Target, DUF732 domain-containing protein: MKLIARTAAAAVLLSLPMTLAACGGGGSKPSKADAATGYAKIMQSKGISSSVANKVATCTLDKTYDKLSAKTLNAMKSGSSSSKGDAKDETTLKNATTTCATAAVKGS

Starting nanobody (numbered sequentially, as is the target): QVQLQESGGGLVQPGGSLRLSCAASGDIILLTSVGWYRQSPGKQRELVATISRLGNTNHVYSVKGRFTISRENAKNAWYLQMNSLKPEDTGVYYCHAGLFPNGDSWGQGTQVTVSS

A model of the two together, with the target as the first chain:
Amino acid sequence: MKLIARTAAAAVLLSLPMTLAACGGGGSKPSKADAATGYAKIMQSKGISSSVANKVATCTLDKTYDKLSAKTLNAMKSGSSSSKGDAKDETTLKNATTTCATAAVKGS
Amino acid sequence: QVQLQESGGGLVQPGGSLRLSCAASGDIILLTSVGWYRQSPGKQRELVATISRLGNTNHVYSVKGRFTISRENAKNAWYLQMNSLKPEDTGVYYCHAGLFPNGDSWGQGTQVTVSS
């Protein structure tokens, strides 16, 4: 029991602290894909179709990922409109979302 | 940018009815929850009713059973049917639209006057 898990368990146990370090709220950036998936989920919760939500979210993250704070990106990843981003990012996010929504309409 | 235009206000006797309409134009794909507010003389603007894109409604207590909000997503329009009007319903009625992710837009307002 103890001996079998020693080498694999040491690697697994060390990875457990990595999950705690990765849970630093506004400090660690999620992936672009995870943020886009969560942002689309927020839009769908507001009644926007999944087709539009996915297109707009992908476009928005492509334009803004390098500009947005980790706090904002994690709020997007959450998929919940109750999670708050950094207020300094609000104009950047609003402008990109609007631009991407216009592009999604033209592409149809 | 979304533009909102109200219509349907006017003068009516107590117990009468009016139907307000709001039409939205511009960048409408991101509209979310929409509604009506009113401002009575000497008071602050107050919520009257809201309706989500999914059709979920909310009416403030003072208008429940008398006012009904409705929405036509295909026309980007919403309506307030006002029945059993009272003098205290007098005010300027504004349509309002929420815009994803963190915006909104307002109409210019339409006067509703309930007077004998």

None of the binders described here was made or tested, and all structures and binding effects are computed predictions.

## Mutant 1

Given Thr32→Ile, Ser33→Glu and Gly98→Ser, the starting binder was predicted to bind the target better. In CDR1, Thr32 had rested against target Lys46, and the larger, nonpolar Ile32 kept that contact while also reaching target Ile48. Binder positions 33 (CDR1) and 98 (CDR3) made no stable contact before or after. The added hydrophobic contact was a plausible cause, although the three effects could not be separated. This mutant became the template.

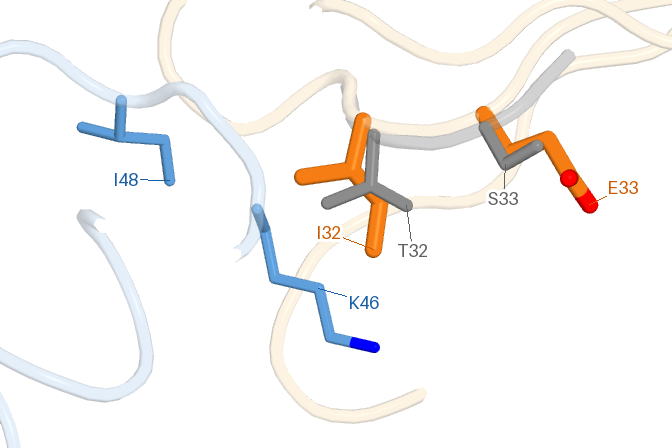
Thr32→Ile and Ser33→Glu with target Lys46 and Ile48, showing old side chains in gray, new ones in orange and target residues in blue. Throughout, dashed lines are the polar contacts of just the one model drawn; the discussion ignores those that don't recur across predictions.

## Mutant 2

For Ile32→Arg with Gly103→Ser, the prediction was greatly reduced binding. No reliable pose was obtained, so the new contacts were unknown. Ile32 had lain against target Lys46 and Ile48, where arginine may have suffered from placing a positive charge beside the lysine. Gly103 in CDR3 had only grazed target Lys94, but a side chain there could have restricted the loop. The template was retained.

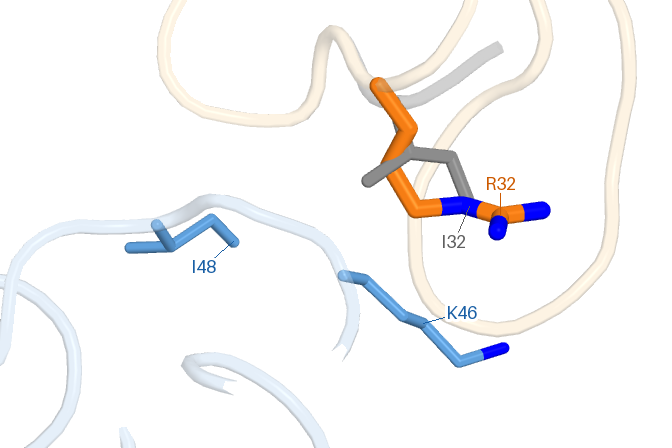
Ile32→Arg with target Lys46 and Ile48.

## Mutant 3

There was reason to expect that Arg53→Lys, Pro101→Ala and Asn102→Ser would make binding much weaker. The mutant could not be placed on the target with confidence. In the template, Arg53 of CDR2 met target Gly47, while in CDR3 Pro101 contacted target Lys94 and Thr97, and Asn102 contacted Lys94. Lysine preserved the charge at 53, but all three side chains became smaller, and losing proline may have loosened CDR3. None of the substitutions was kept.

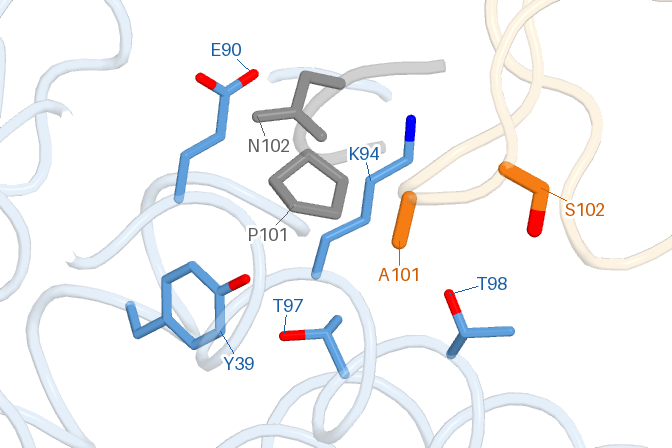
Pro101→Ala and Asn102→Ser with target Tyr39, Glu90, Lys94, Thr97 and Thr98.

## Mutant 4

Following Leu30→Tyr and Phe100→Tyr, the binder was predicted to bind far more weakly than the template. Leu30 in CDR1 had contacted target Thr97 and Ala101, and Phe100 in CDR3 had sat among target Tyr39, Ile42, Met43 and Thr97. The mutant had no dependable pose. A hydroxyl may have been poorly accommodated in the largely nonpolar site around Phe100, or a ring may have been too bulky at 30. The template was unchanged.

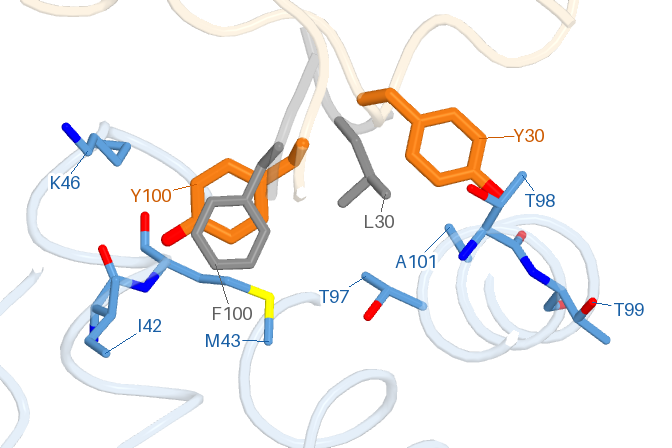
Phe100→Tyr and Leu30→Tyr, overlaid on the template pose, with target Ile42, Met43, Lys46, Thr97, Thr98, Thr99 and Ala101.

## Mutant 5

With Ile32→Val, Arg53→Ser and Leu54→Ile, predicted affinity was sharply lowered relative to the template. Ile32 had contacted target Lys46 and Ile48, and the CDR2 residues Arg53 and Leu54 had both met target Gly47. No binding mode could be assigned to the mutant. Shortening two side chains and moving the branch point of the third may have withdrawn the binder from this target loop. The mutant was discarded.

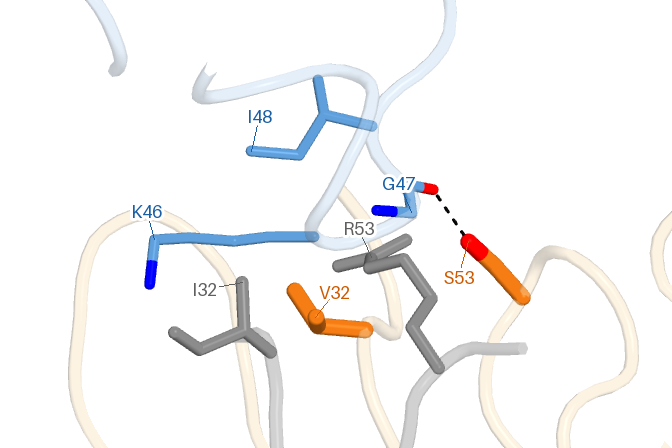
Arg53→Ser and Ile32→Val with target Lys46, Gly47 and Ile48.

## Mutant 6

Given Leu31→Ile and Asn102→Leu, the binder was expected to bind the target better. Position 31 in CDR1 made no lasting contact with either side chain. Asn102 had contacted only target Lys94, whereas Leu102 lay against both Glu90 and Lys94. Although these target residues are charged, their side chains have nonpolar stems that plausibly suited leucine.

Elsewhere, binder Arg53 and Leu54 gained contact with target Lys46, binder Leu30 shifted from target Thr97 to Thr98, and binder Ile32 lost target Ile48. An indirect contribution from Ile31 therefore remained possible. This mutant became the new template.

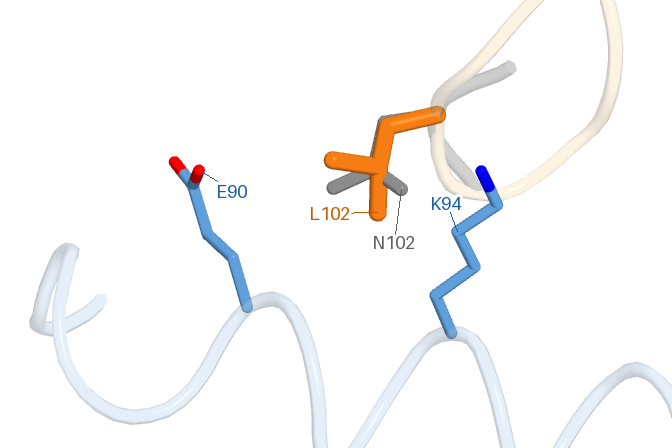
Asn102→Leu with target Glu90 and Lys94.

## Mutant 7

For Asp27→Gln, Pro101→Lys and Leu102→Ile, the prediction was reduced binding. In CDR1, Gln27 preserved the hydrogen bond that Asp27 had made to target Thr102 and added contact with target Thr98. Lys101 kept the proline's contacts with target Leu93 and Thr97 but lost Lys94, possibly through charge repulsion. Ile102 retained target Lys94 and exchanged Glu90 for Thr97 and Thr98.

Binder Ile32 regained target Ile48, but binder Leu30, Arg53 and Phe100 lost target Thr98, Lys46 and Thr97, respectively. The new contacts apparently did not offset the losses, and the template was retained.

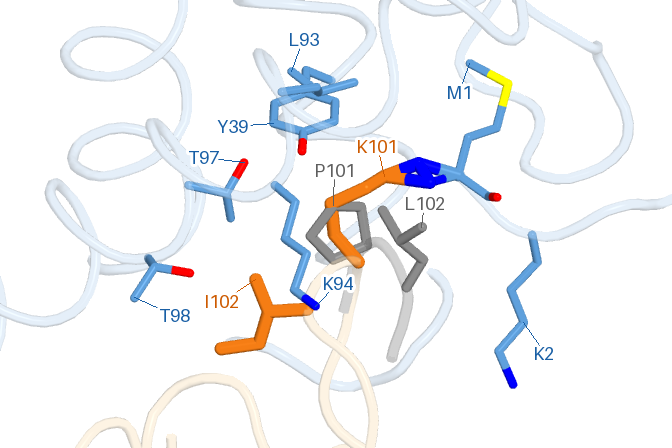
Pro101→Lys and Leu102→Ile with target Met1, Lys2, Tyr39, Leu93, Lys94, Thr97 and Thr98.

## Mutant 8

Phe100→Val and Leu102→Met were expected to make binding much weaker. The modelled complex was too uncertain to yield contacts. Valine was probably too small to span target Tyr39, Ile42, Met43 and Thr97 as the phenyl ring had, and flexible methionine may have settled less well than leucine against target Glu90 and Lys94. Neither substitution was carried forward.

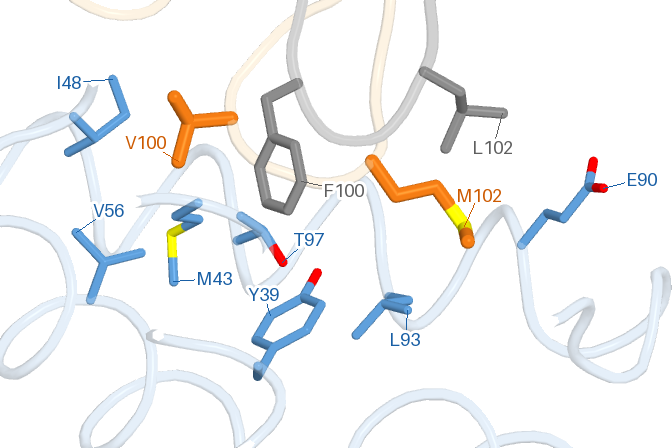
Phe100→Val and Leu102→Met with target Tyr39, Met43, Ile48, Val56, Glu90, Leu93 and Thr97.

## Mutant 9

Following Ile32→Val and Leu54→Ile, modelled binding was far weaker. Val32 only brushed target Lys46, against which Ile32 had rested. Leu54 had contacted target Lys46 and Gly47, but Ile54 retained just a marginal contact with Gly47. Both substitutions had appeared in mutant 5, and here the pair was damaging with Arg53 intact. Hydrophobicity alone thus seemed insufficient without the appropriate reach and shape. The template stood.

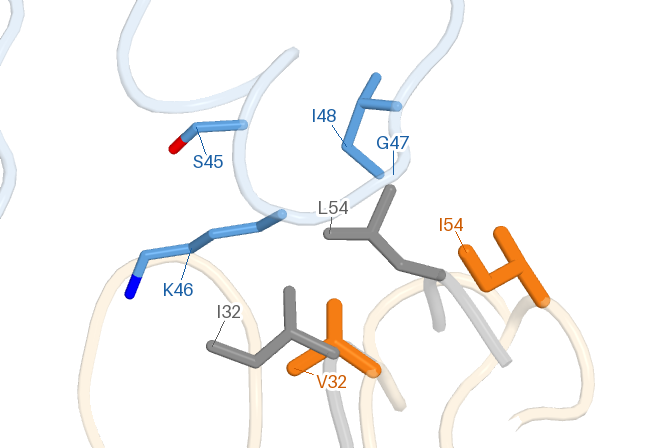
Leu54→Ile and Ile32→Val with target Ser45, Lys46, Gly47 and Ile48.

## Mutant 10

With Pro101→Asn and Leu102→Gln, computed affinity fell far below that of the template. Where proline had sat firmly against target Leu93, Lys94 and Thr97, Asn101 made only glancing contact with these and Tyr39. Gln102 kept target Lys94 but lost Glu90. Binder Leu30 also lost target Thr98, and binder Arg53 lost target Lys46. The polar amides appeared to be poor replacements for nonpolar packing along this helix, and neither was kept.

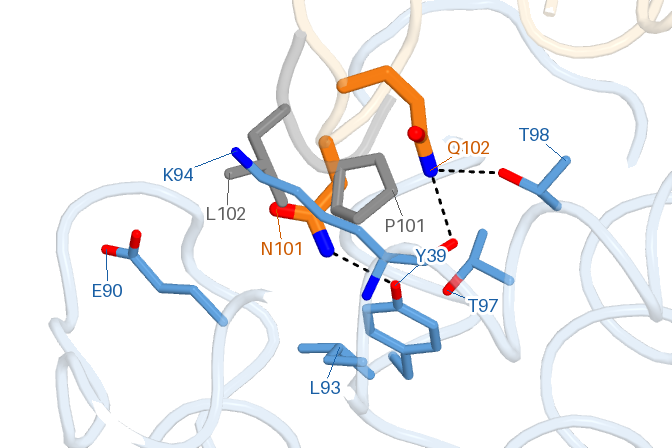
Pro101→Asn and Leu102→Gln with target Tyr39, Glu90, Leu93, Lys94, Thr97 and Thr98.

## Mutant 11

Given Ile32→Thr and Pro101→Gly, the binder was predicted to bind much worse. Thr32, the starting residue, contacted target Lys46 as isoleucine had. Gly101 lost target Leu93 and Thr97 and scarcely reached Lys94. Binder Leu102 lost target Glu90 and binder Leu30 lost target Thr98, although binder Phe100 gained target Lys46. Removal of the proline ring, which supplied both surface and rigidity, was the likelier cause. The template was retained.

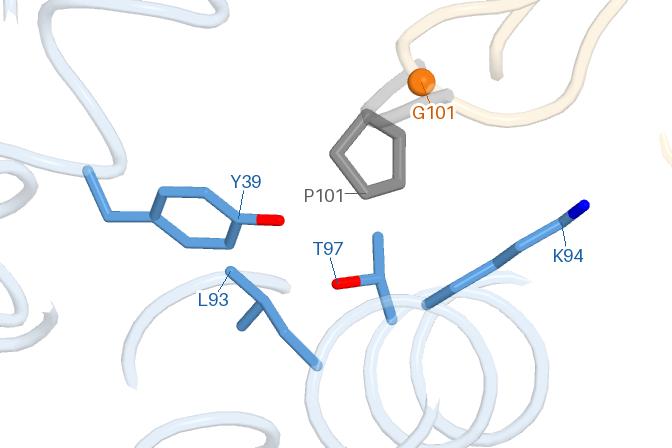
Pro101→Gly with target Tyr39, Leu93, Lys94 and Thr97.

## Mutant 12

For Arg53→Phe with Gly103→Trp, the prediction was a large loss of binding. In this template, Arg53 lay along target Lys46, Gly47 and Ile48 and formed a hydrogen bond to the Gly47 backbone, which a phenylalanine side chain cannot do. Tryptophan added considerable bulk where glycine had only skimmed target Lys94. Without a credible pose, neither explanation could be checked. The mutant was set aside.

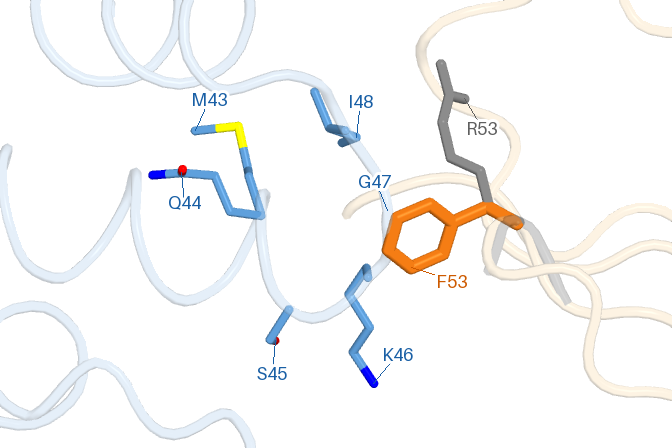
Arg53→Phe, overlaid on the template pose, with target Met43, Gln44, Ser45, Lys46, Gly47 and Ile48.

## Mutant 13

There was reason to expect much weaker binding from Ile32→Trp and Leu102→Phe. The mutant's position on the target was unresolved. Both substitutions put aromatic rings where aliphatic side chains had fitted, against target Lys46 for Ile32 and against target Glu90 and Lys94 for Leu102. One or both sites may have lacked room for a rigid ring. The template was unchanged.

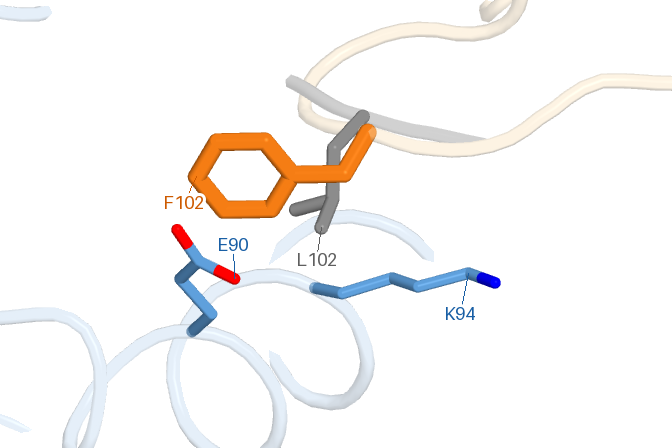
Leu102→Phe, overlaid on the template pose, with target Glu90 and Lys94.

## Mutant 14

Following Leu30→Val, Arg53→Asn and Leu54→Ala, the binder was predicted to bind far more weakly. No trustworthy pose emerged. All three side chains were shortened, which probably reduced contact with target Thr98 and Ala101 from position 30 and with target Lys46 and Gly47 from CDR2. Asparagine can donate a hydrogen bond but may not have reached the Gly47 backbone. These substitutions were dropped.

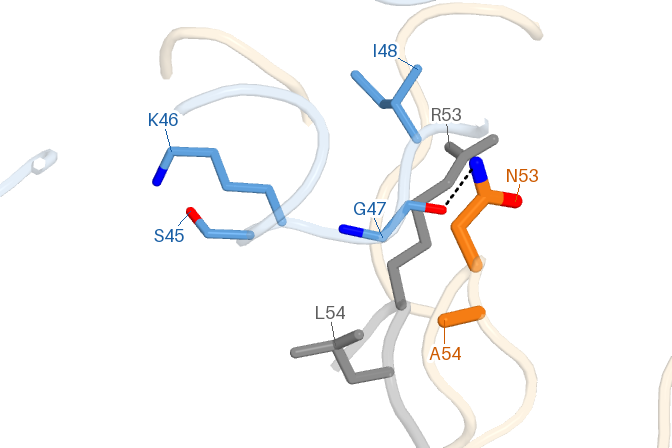
Arg53→Asn and Leu54→Ala with target Ser45, Lys46, Gly47 and Ile48.

## Mutant 15

With Leu30→Ile and Gly103→Asp, predicted affinity was greatly lowered. The mutant again lacked a reliable pose, and the earlier contacts did not readily explain so large a loss. Isoleucine's different branching may have fitted poorly against target Thr98 and Ala101. Alternatively, CDR3 may have depended on the backbone freedom of Gly103, despite its minimal contact with target Lys94. The template was retained.

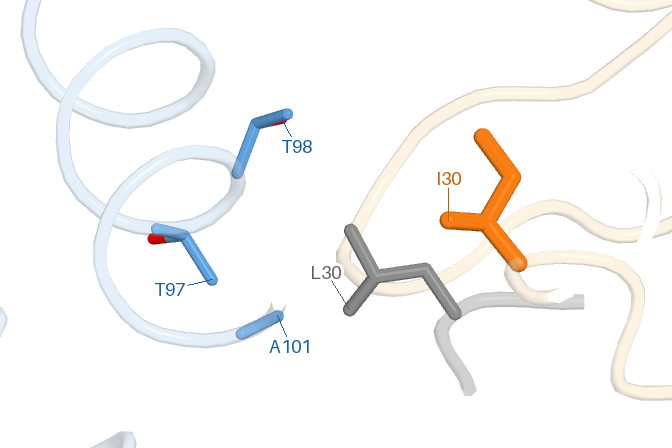
Leu30→Ile with target Thr97, Thr98 and Ala101.

## Mutant 16

Given Arg53→Met, Phe100→Ile and Gly103→Arg, the binder was expected to bind much worse. Its placement was too uncertain to interpret. Methionine could not reproduce the side-chain hydrogen bonding of arginine at target Gly47, isoleucine removed the ring from among target Tyr39, Ile42, Met43 and Thr97, and Arg103 brought positive charge near target Lys94. Any of these could have contributed, and none was kept.

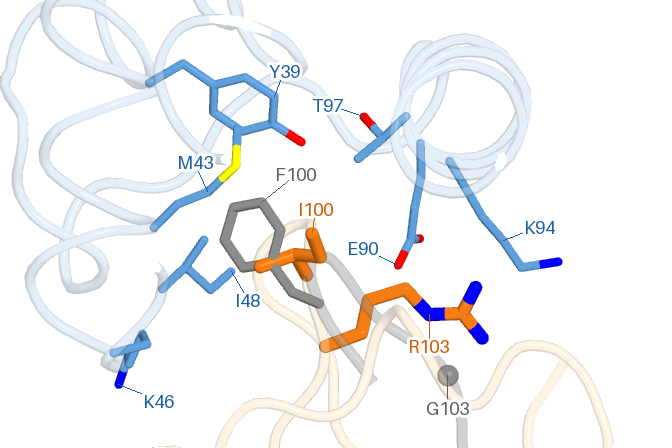
Phe100→Ile and Gly103→Arg with target Tyr39, Met43, Lys46, Ile48, Glu90, Lys94 and Thr97.

## Best design and target preferences

Mutant 6 was the best design overall, carrying Leu31→Ile, Thr32→Ile, Ser33→Glu, Gly98→Ser and Asn102→Leu. Its interface was modelled with confidence, and it was predicted to bind far better than the starting nanobody.

Final sequence: QVQLQESGGGLVQPGGSLRLSCAASGDIILIIEVGWYRQSPGKQRELVATISRLGNTNHVYSVKGRFTISRENAKNAWYLQMNSLKPEDTGVYYCHASLFPLGDSWGQGTQVTVSS

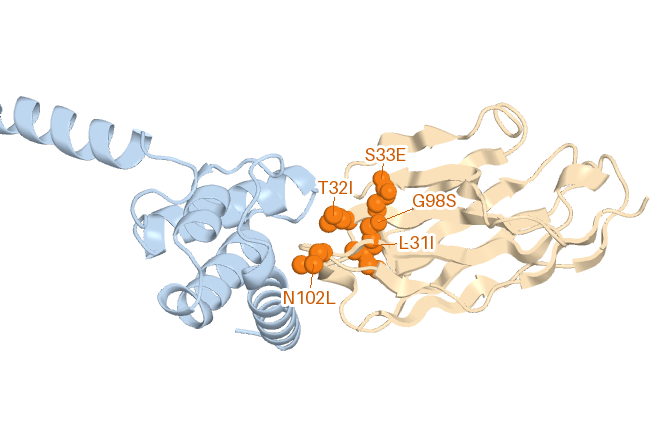
The final complex, with the target in pale blue, the binder in pale orange and side chains that differ from the start as orange spheres.

Because every mutant combined substitutions, preferences at single positions remained inferences. In CDR3, the predictions favored an unsubstituted phenyl ring at 100 against target Tyr39, Ile42, Met43 and Thr97, proline at 101 against target Leu93, Lys94 and Thr97, and leucine at 102 against target Glu90 and Lys94.

At target Lys46 and the adjoining loop, they favored isoleucine at binder position 32, leucine at 54, and arginine at 53 for its reach and its hydrogen bond to the target Gly47 backbone. Binder Leu30 covered target Thr98 and Ala101. Binder Ile29, which was never varied, contacted target Val52 and Val105, while Asp27 supplied a hydrogen bond to target Thr102 that glutamine could also form.

The predictions argued against shortening the contacting side chains, placing aromatic rings at 30, 32, 53 or 102, adding positive charge near target Lys46 or Lys94, and replacing binder Phe100, Pro101 or Gly103. Even leucine-to-isoleucine exchanges at 30, 54 and 102 occurred only in mutants predicted to bind worse, suggesting that this target favored closely matched side-chain shape over hydrophobicity alone.